Biochemist: The starting design is a nanobody against a GYD domain-containing protein from an unclassified Candidatus Bathyarchaeota archaeon.

Target: MALRFVALLRLYSASAARDHVPMLKRIASVEPPPGVRVIGAFCLLGAYDGLVLFEAQDMAAAREFVNRILARGIYRVDVMGAIPVGEL

Starting nanobody: QVQLVESGGGLVQAGGSLRLSCGASGTSSTLDEMGWYRQASGKQRELVASISADGYPDYADSVKGRFTISRDNAKNTVYLQMNSLKPEDTAVYYCKAALFRGAWLERYWGQGTQVTVSS

In silico complex, binder last:
């Protein structure tokens, strides 16, 4: 039973904006840690710059994936659990 | 349906070279990411090298300087040149590709090709 998460990404600075879309694509498409599956991604226009929707088997796997995003060095990340409305 | 077919695996002496190829069929779209992963017996699958549609590679530390990834977007084909092979490189090598359909990520795996490096 996989848990679902949304990671909201913000660039640390406007100077990183050129790298954002290629980096978001790489984050989403390179194989994630064991127990994580990336579902999709969006480039956002507003308070956040990107969104990654993913599944993880547990909180430890989710944290590992978030750490890989943080390791790219250009993003702050807010992560939250997400429940598909059809499951409520 | 996108299908990935690997070739180029085999048995090679330590210090030798192999070139892996992986062709994608079933789509006219340029794949957003193509790469190689490997799994040695009893170990987790690990990234070896991956390359974006724009040609930017990423390598595992253990292969930097010895392996080179490249791609031909017209053929939707990815290559891995493996030089200075070591027994530790022995594994099944899997081709992986990813394609965004809008926001949604599709990923595809090949069946794998065995690479065996003897000492």
């Amino acid at each position: 039973m996989a848990l679902r998460f949304v990671a909201l990404l913000r660039l640390y600075s406007a100077s990183a904006a050129r790298d954002h879309v290629p980096m978001l694509k790489r984050i989403a498409s390179v194989e994630p840690p064991p127990g994580v599956r990336v579902i999709g991604a969006f480039c956002l226009l507003g308070a956040y710059d990107g969104l990654v929707l993913f599944e993880a088997q547990d909180m430890a796997a989710a944290r590992e994936f978030v750490n890989r995003i943080l390791a790219r060095g250009i993003y702050r990340v807010d992560v939250m659990g997400a429940i598909p409305v059809g499951e409520l | 349906q996108v299908q990935l077919v690997e070739s180029g695996g085999g048995l090679v002496q330590a210090g030798g070279s192999l070139r892996l190829s992986c062709g994608a069929s079933g789509t006219s779209s340029t794949l957003d990411e193509m790469g190689w992963y490997r799994q040695a017996s009893g170990k987790q699958r690990e990234l070896v090298a991956s390359i974006s549609a724009d040609g930017y590679p990423d390598y595992a530390d253990s292969v930097k300087g010895r392996f080179t990834i490249s791609r031909d977007n017209a053929k939707n084909t990815v290559y891995l040149q493996m030089n200075s092979l070591k027994p530790e490189d022995t594994a099944v090598y899997y081709c992986k590709a990813a394609l965004f359909r809008g926001a949604w990520l599709e990923r595809y795996w090949g069946q794998g090709t065995q690479v065996t490096v003897s000492s």

Numbering each chain sequentially, rather than by an antibody scheme, how does it sit?

Structural biologist: Every structure and outcome here is computed, with binding judged from modelled complexes rather than measured. CDR3 runs along a target strand, making backbone hydrogen bonds to Val38, Ile39 and Ala41. CDR1 and CDR2 face the target helix carrying Lys25, Arg26 and Ser29, while the binder's Tyr37 and Lys96 meet target Glu31 in the adjoining loop.

Biochemist: The first design is E33R+L105Q. In CDR1, Glu33 forms a salt bridge with target Arg26 and touches Ser29 and Val30. In CDR3, Leu105 contacts target Ser29 and Val38, with a backbone bond to Ile39. What happens?

Structural biologist: Computed binding goes down sharply, and no reliable pose emerges. Arginine may repel target Arg26, and glutamine may suit the leucine's greasy seat poorly, but the effects can't be separated.

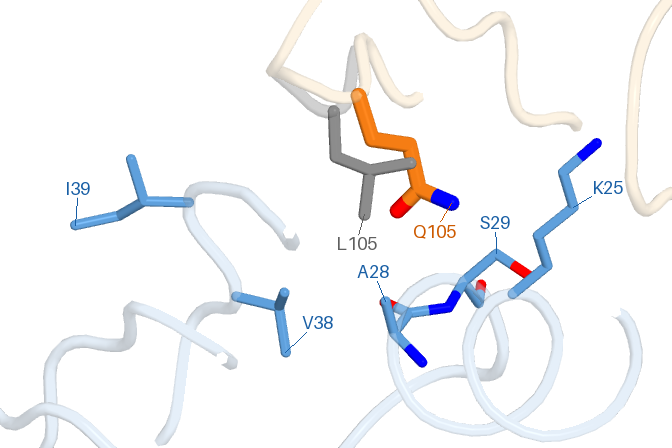
L105Q laid onto the earlier pose near target Ser29, Val38 and Ile39, with the old side chain gray, the new one orange and target residues blue. Each close-up shows one of several predicted models, with close polar atoms joined by dashes; the text goes by what most predictions agree on, which may be fewer bonds.

Biochemist: And D32Q+K96Y? Asp32 in CDR1 pairs with target Lys25. Lys96 in CDR3 pairs with target Glu31 and hydrogen-bonds to the Ser29 backbone.

Structural biologist: That is computed to be unfavorable, with the placement left uncertain. Both mutations remove a charge that had a partner, so either could be responsible.

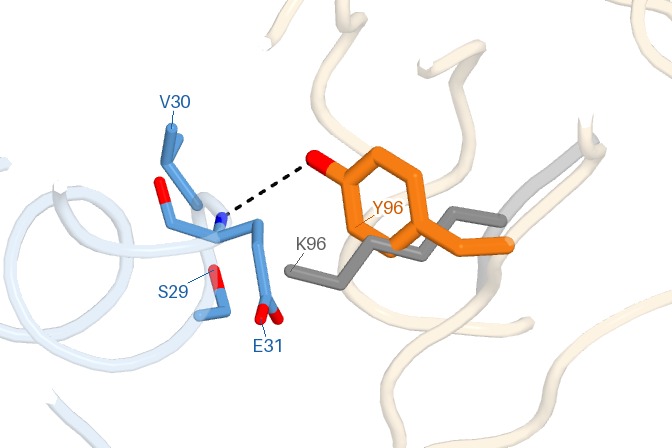
K96Y beside target Ser29, Val30 and Glu31.

Biochemist: What about E33S alone, shortening the side chain that reaches target Arg26?

Structural biologist: The modelled interaction gets stronger, making this the incumbent, the best design so far. Ser33 hydrogen-bonds to the backbone of target Ser29 and still touches Val30. The binder's Asp32 trades its Lys25 salt bridge for a backbone bond to Ser29, and Tyr56 loses a backbone bond to Arg26. At target Glu31, framework Leu47 makes contact and Tyr37 switches its hydrogen bond from backbone to side chain. A smaller residue seems to let the surfaces settle together, outweighing the lost salt bridges.

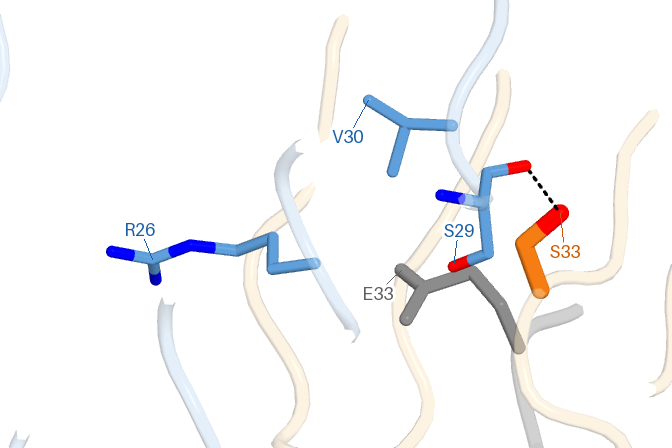
E33S beside target Arg26, Ser29 and Val30.

Biochemist: With Ser33 carried forward, take A103D+R107W in CDR3. Ala103 has a backbone bond to target Ala41 and touches Phe42. Arg107 bonds to the target's Val38 backbone and lies against Arg37, a like charge.

Structural biologist: The pair is computed to be strongly unfavorable, and the nanobody can't be placed with confidence. Any relief from repulsion is apparently outweighed, perhaps by putting a carboxylate beside target Phe42 or losing the arginine's hydrogen bond.

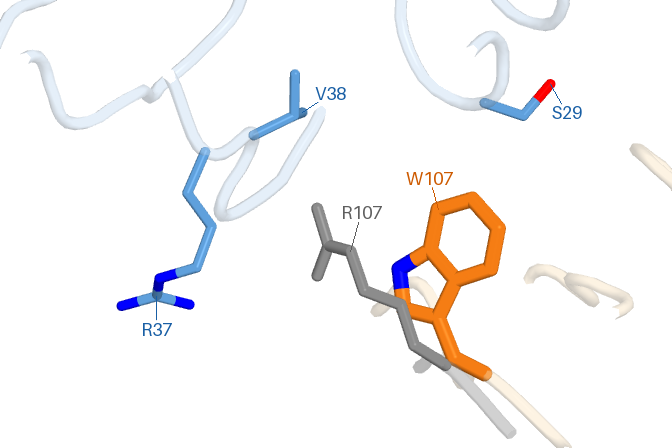
R107W near target Ser29, Arg37 and Val38.

Biochemist: How does D54S fare? Asp54, in CDR2, only grazes target Pro22 and Arg26.

Structural biologist: Computed binding goes down steeply, with no dependable pose. So light a contact doesn't explain that. The negative charge near target Arg26 may matter, or the aspartate may shape CDR2.

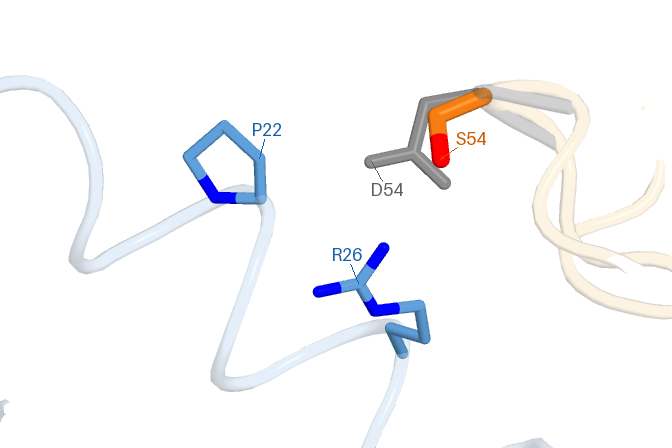
D54S laid onto the earlier pose near target Pro22 and Arg26.

Biochemist: Also in CDR2, Tyr56 rests against target Arg26. What does Y56Q do?

Structural biologist: It makes the modelled interaction weaker. Gln56 still reaches the arginine, but an aromatic ring offers a broad face to that flat, charged side chain, which an amide probably can't match.

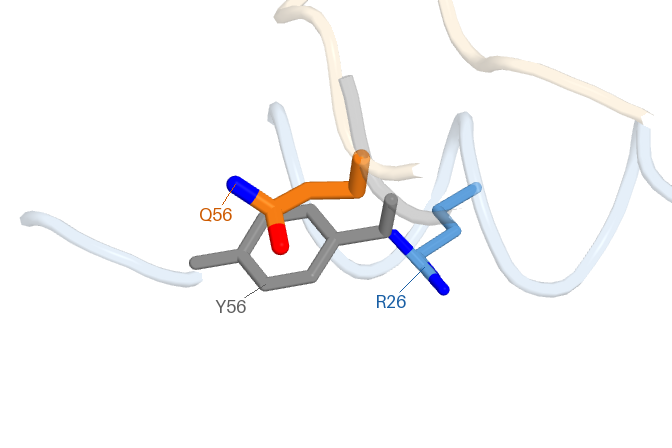
Y56Q beside target Arg26.

Biochemist: Consider W104F+R107A in CDR3. Trp104 covers target Ile39 and Phe42, and Arg107 meets target Arg37 and Val38.

Structural biologist: Here the modelled interaction gets much weaker, and no convincing arrangement is found. The smaller ring may cover too little hydrophobic surface, while alanine lacks the arginine's reach. Neither mutation can be singled out.

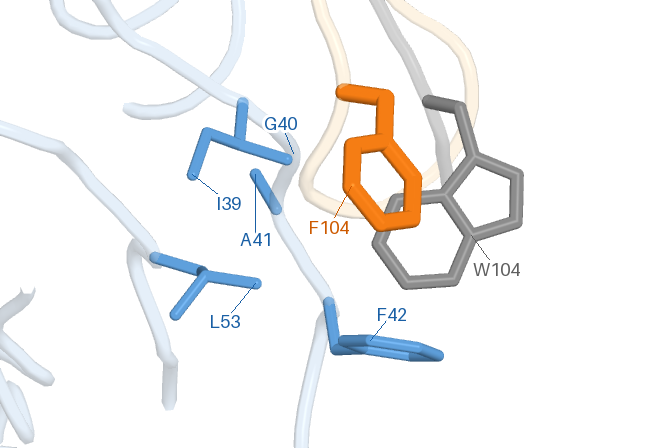
W104F laid onto the earlier pose near target Ile39, Phe42 and Leu53.

Biochemist: Ala98 in CDR3 just brushes target Ser29. What comes of A98V?

Structural biologist: Computed binding is essentially unchanged, so the incumbent stays. Val98 meets target Ser29 more fully, and the binder's Phe100 gains Lys25 but loses Gly40. Its Ser33 also leaves target Val30, and its Leu105 leaves Ser29. The added bulk appears simply to redistribute contact.

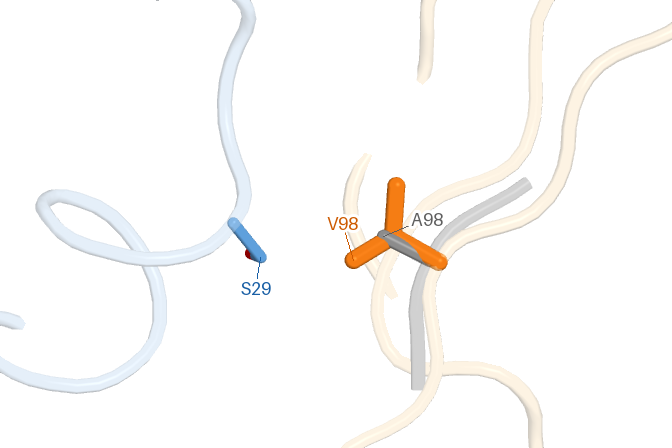
A98V beside target Ser29.

Biochemist: What of Y56D+L105Q? That replaces the ring against target Arg26 and the leucine between target Ser29 and Val38.

Structural biologist: It is computed to be highly unfavorable, without a trustworthy pose. Aspartate could in principle pair with the arginine, but both mutations give up nonpolar surface. L105Q also appears in the first design, which casts suspicion on it without isolating it.

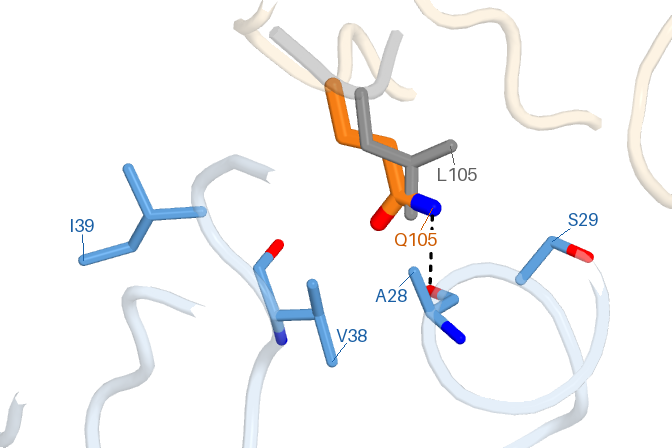
L105Q near target Ala28, Ser29, Val38 and Ile39.

Biochemist: Then D54Q+A103V, changing the aspartate near target Pro22 and Arg26 and the alanine against target Ala41 and Phe42?

Structural biologist: There is a large drop in computed binding, and the docking is unresolved. Losing Asp54 could suffice, judging by D54S. A branched valine might also crowd the backbone pairing with the target strand.

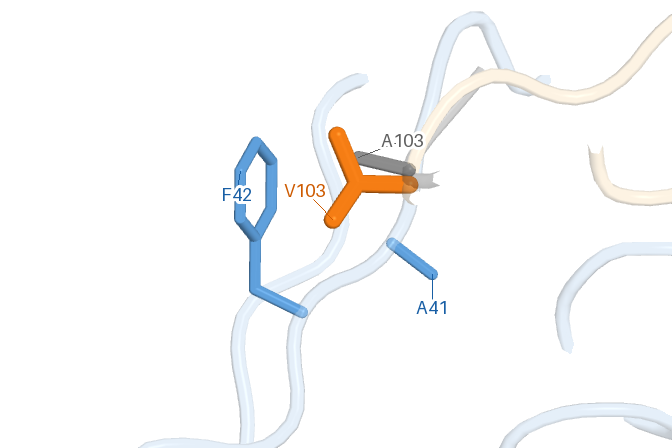
A103V beside target Ala41 and Phe42.

Biochemist: How about S33L+Y56H? Ser33 bonds to target Ser29 and touches Val30, while Tyr56 leans on target Arg26.

Structural biologist: The modelled interaction gets far weaker, leaving no credible pose. Leucine may be too bulky and cannot make serine's side-chain hydrogen bond. Histidine offers target Arg26 a smaller, more polar ring. Either could contribute.

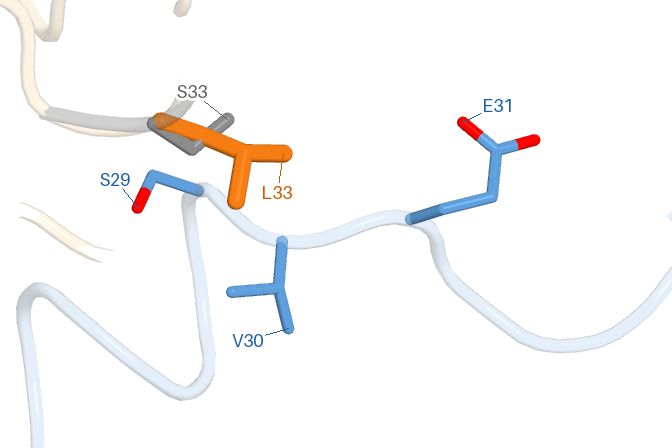
S33L laid onto the earlier pose near target Ser29, Val30 and Glu31.

Biochemist: In CDR2, Ser52 touches target Arg26, and Asp54 sits at the edge of Pro22 and Arg26. What is the result of S52R+D54E?

Structural biologist: Computed binding goes down a long way, and the complex has no well-defined arrangement. Arg52 would bring bulk and positive charge to an already positive helix. Glu54 keeps the negative charge but extends it farther, and its own effect is unknown.

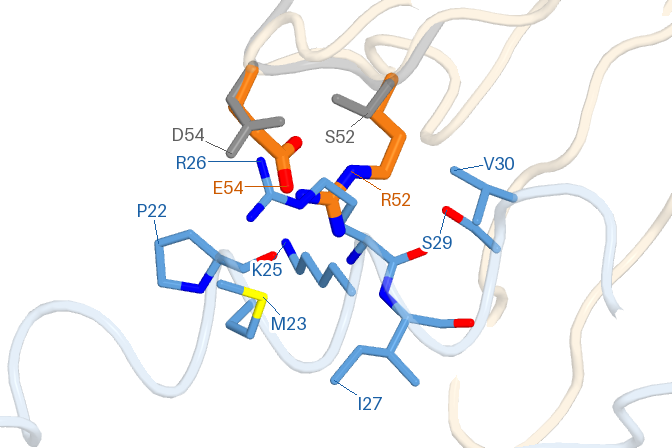
S52R and D54E laid onto the earlier pose near target Pro22, Lys25, Arg26 and Ser29.

Biochemist: And D54L+Y56F, which makes the aspartate and tyrosine beside target Arg26 more hydrophobic?

Structural biologist: That is computed to be very unfavorable, and the pose shifts. Phe56 still lies against target Arg26, but Leu54 finds no lasting contact, and the binder's Ser33 loses target Val30. Since the ring contact survives, I suspect the missing aspartate, though the tyrosine hydroxyl could matter too.

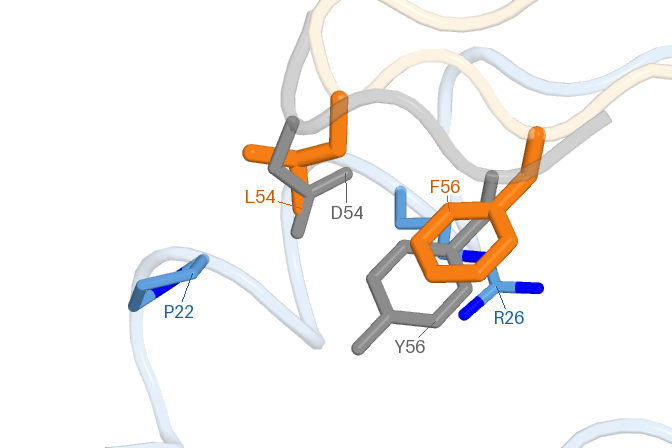
Y56F and D54L near target Pro22 and Arg26.

Biochemist: Next is S33I+E106D. Ser33 meets target Ser29 and Val30, whereas Glu106 in CDR3 has no consistent target contact.

Structural biologist: The modelled interaction gets considerably weaker. Ile33 touches the same residues without the hydrogen bond, and Asp106 stays out of contact. The binder's Asp32 swaps its Ser29 bond for a salt bridge with target Lys25, which Phe100 also reaches. However, its Lys96 loses the salt bridge to target Glu31, and its Arg107 no longer rests on Arg37. Isoleucine may wedge the surfaces apart, although Asp106 could also disturb CDR3.

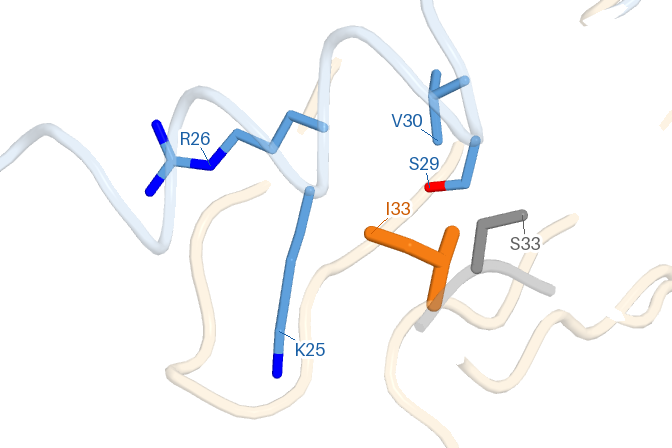
S33I beside target Lys25, Arg26, Ser29 and Val30.

Biochemist: What about T30V+S33N in CDR1? The binder's Thr30 makes no regular target contact, and Ser33 still has its hydrogen bond to target Ser29 and its contact with target Val30.

Structural biologist: Computed binding goes up, and this becomes the incumbent. The binder's new Val30 stays clear of the target. Asn33 keeps only a contact with target Ser29, and the binder's Asp32 loses its bond to that residue, while Phe100 gains target Lys25. These contacts don't readily explain the gain. A compact polar residue at 33 may fit well, or valine may influence the loop's shape, but neither mutation earns the credit alone.

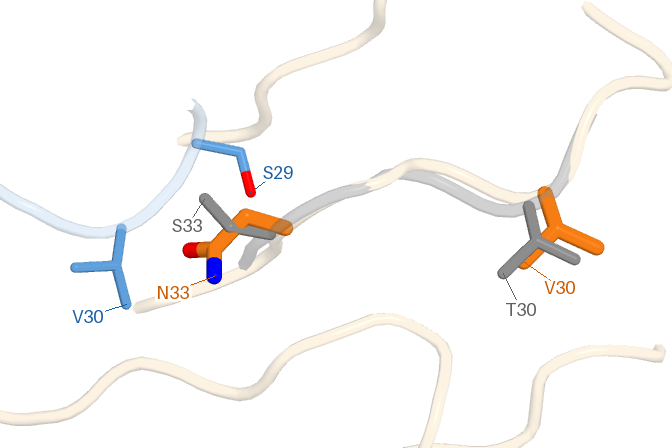
S33N and T30V, with target Ser29 and Val30.

Biochemist: Carrying both forward, what does W104R do to the tryptophan's contact with target Ile39 and Phe42?

Structural biologist: This mutation is computed to be severely unfavorable, and no confident placement remains. It puts a flexible, charged chain where a broad ring covered hydrophobic side chains, suggesting that this patch needs nonpolar cover.

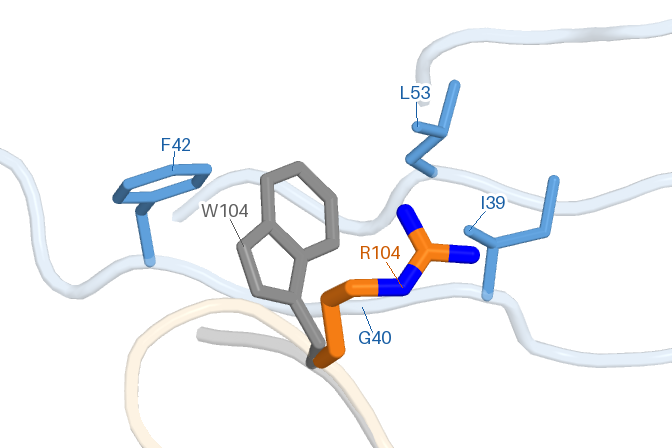
W104R laid onto the earlier pose near target Ile39, Gly40, Phe42 and Leu53.

Biochemist: And N33F+L105S? Both old residues touch target Ser29, and Leu105 also meets target Val38 and Ile39.

Structural biologist: Computed binding goes down heavily, with the pose undetermined. Phenylalanine may overfill position 33, while serine could leave a gap against target Val38. Both ideas fit the earlier designs, but neither is tested alone.

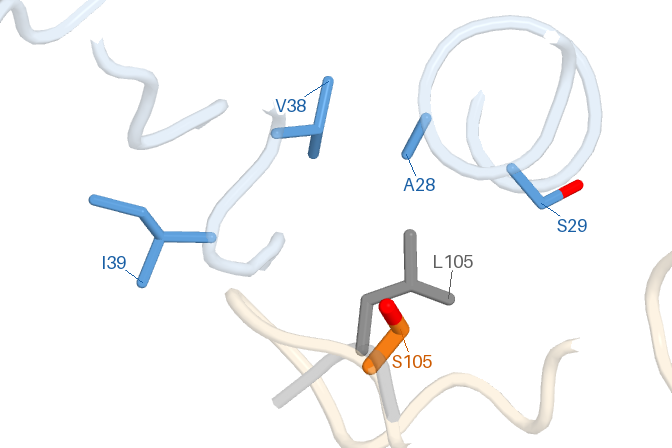
L105S laid onto the earlier pose near target Ala28, Ser29, Val38 and Ile39.

Biochemist: How does S52Y compare, enlarging the serine that touches target Arg26?

Structural biologist: The modelled interaction gets weaker, even though Tyr52 reaches target Lys25 as well as Arg26. Touching more residues needn't mean a better fit, and this position may have little room for bulk.

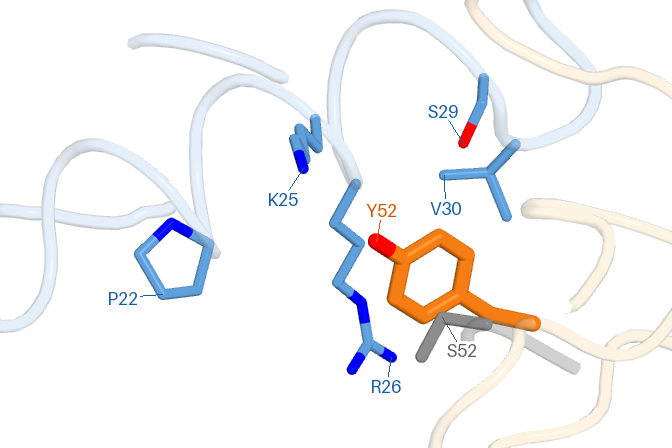
S52Y near target Pro22, Lys25, Arg26 and Ser29.

Biochemist: And A103Y, at the alanine that bonds to target Ala41 and touches Phe42?

Structural biologist: It is computed to be markedly unfavorable. Tyr103 keeps both interactions, and the binder's Asp32 regains its salt bridge with target Lys25, but Trp104 loses target Phe42. The new ring seems to displace its neighbor, consistent with the poor showing of designs carrying aspartate or valine here.

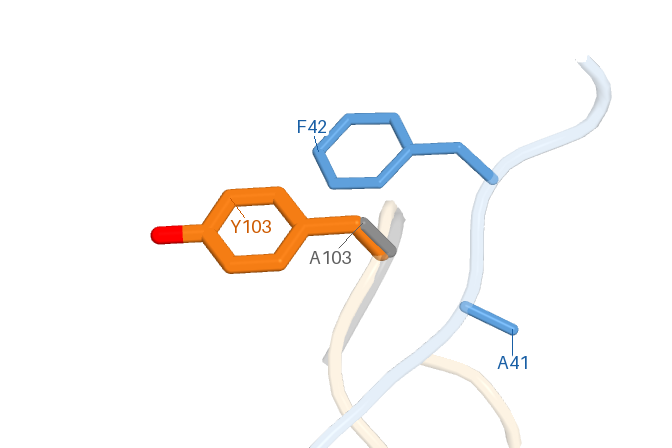
A103Y beside target Ala41 and Phe42.

Biochemist: Which design is best overall?

Structural biologist: The one carrying T30V+E33N relative to the start, reached by way of Ser33. Its computed binding is far stronger than the starting design's, though the predicted interface is only moderately confident.

Final nanobody: QVQLVESGGGLVQAGGSLRLSCGASGTSSVLDNMGWYRQASGKQRELVASISADGYPDYADSVKGRFTISRDNAKNTVYLQMNSLKPEDTAVYYCKAALFRGAWLERYWGQGTQVTVSS

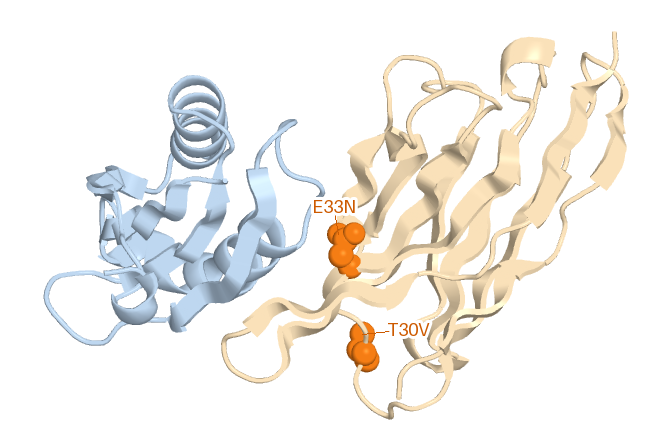
The final complex, with the target pale blue, the binder pale orange and side chains that differ from the start as orange spheres.

Biochemist: So what does this target want from a binder?

Structural biologist: The predictions favor a CDR3 that pairs with the target strand through the backbones of Ala103 and Leu105. They favor a small side chain at 103, leaving room for a large aromatic at 104 over target Ile39 and Phe42. The binder's Phe100 bridges target helix and strand, though it is never varied. Keeping hydrophobic Leu105 and the hydrogen-bonding Arg107 looks prudent, but both are changed only alongside other mutations.

Around target Arg26, the preferred binder residues are a small Ser52, an aromatic Tyr56 and Asp54, which forms a salt bridge with that arginine in the final model. Against target Ser29, position 33 does best with compact, polar serine or asparagine. Target Glu31 is held by the binder's Tyr37, Leu47 and positively charged Lys96.

The predictions argue against bulk at 52 or 103, a charged replacement for Trp104, and giving up Asp54 or the ring at 56. Less directly, they discourage large or hydrophobic residues at 33 and polar ones at 105.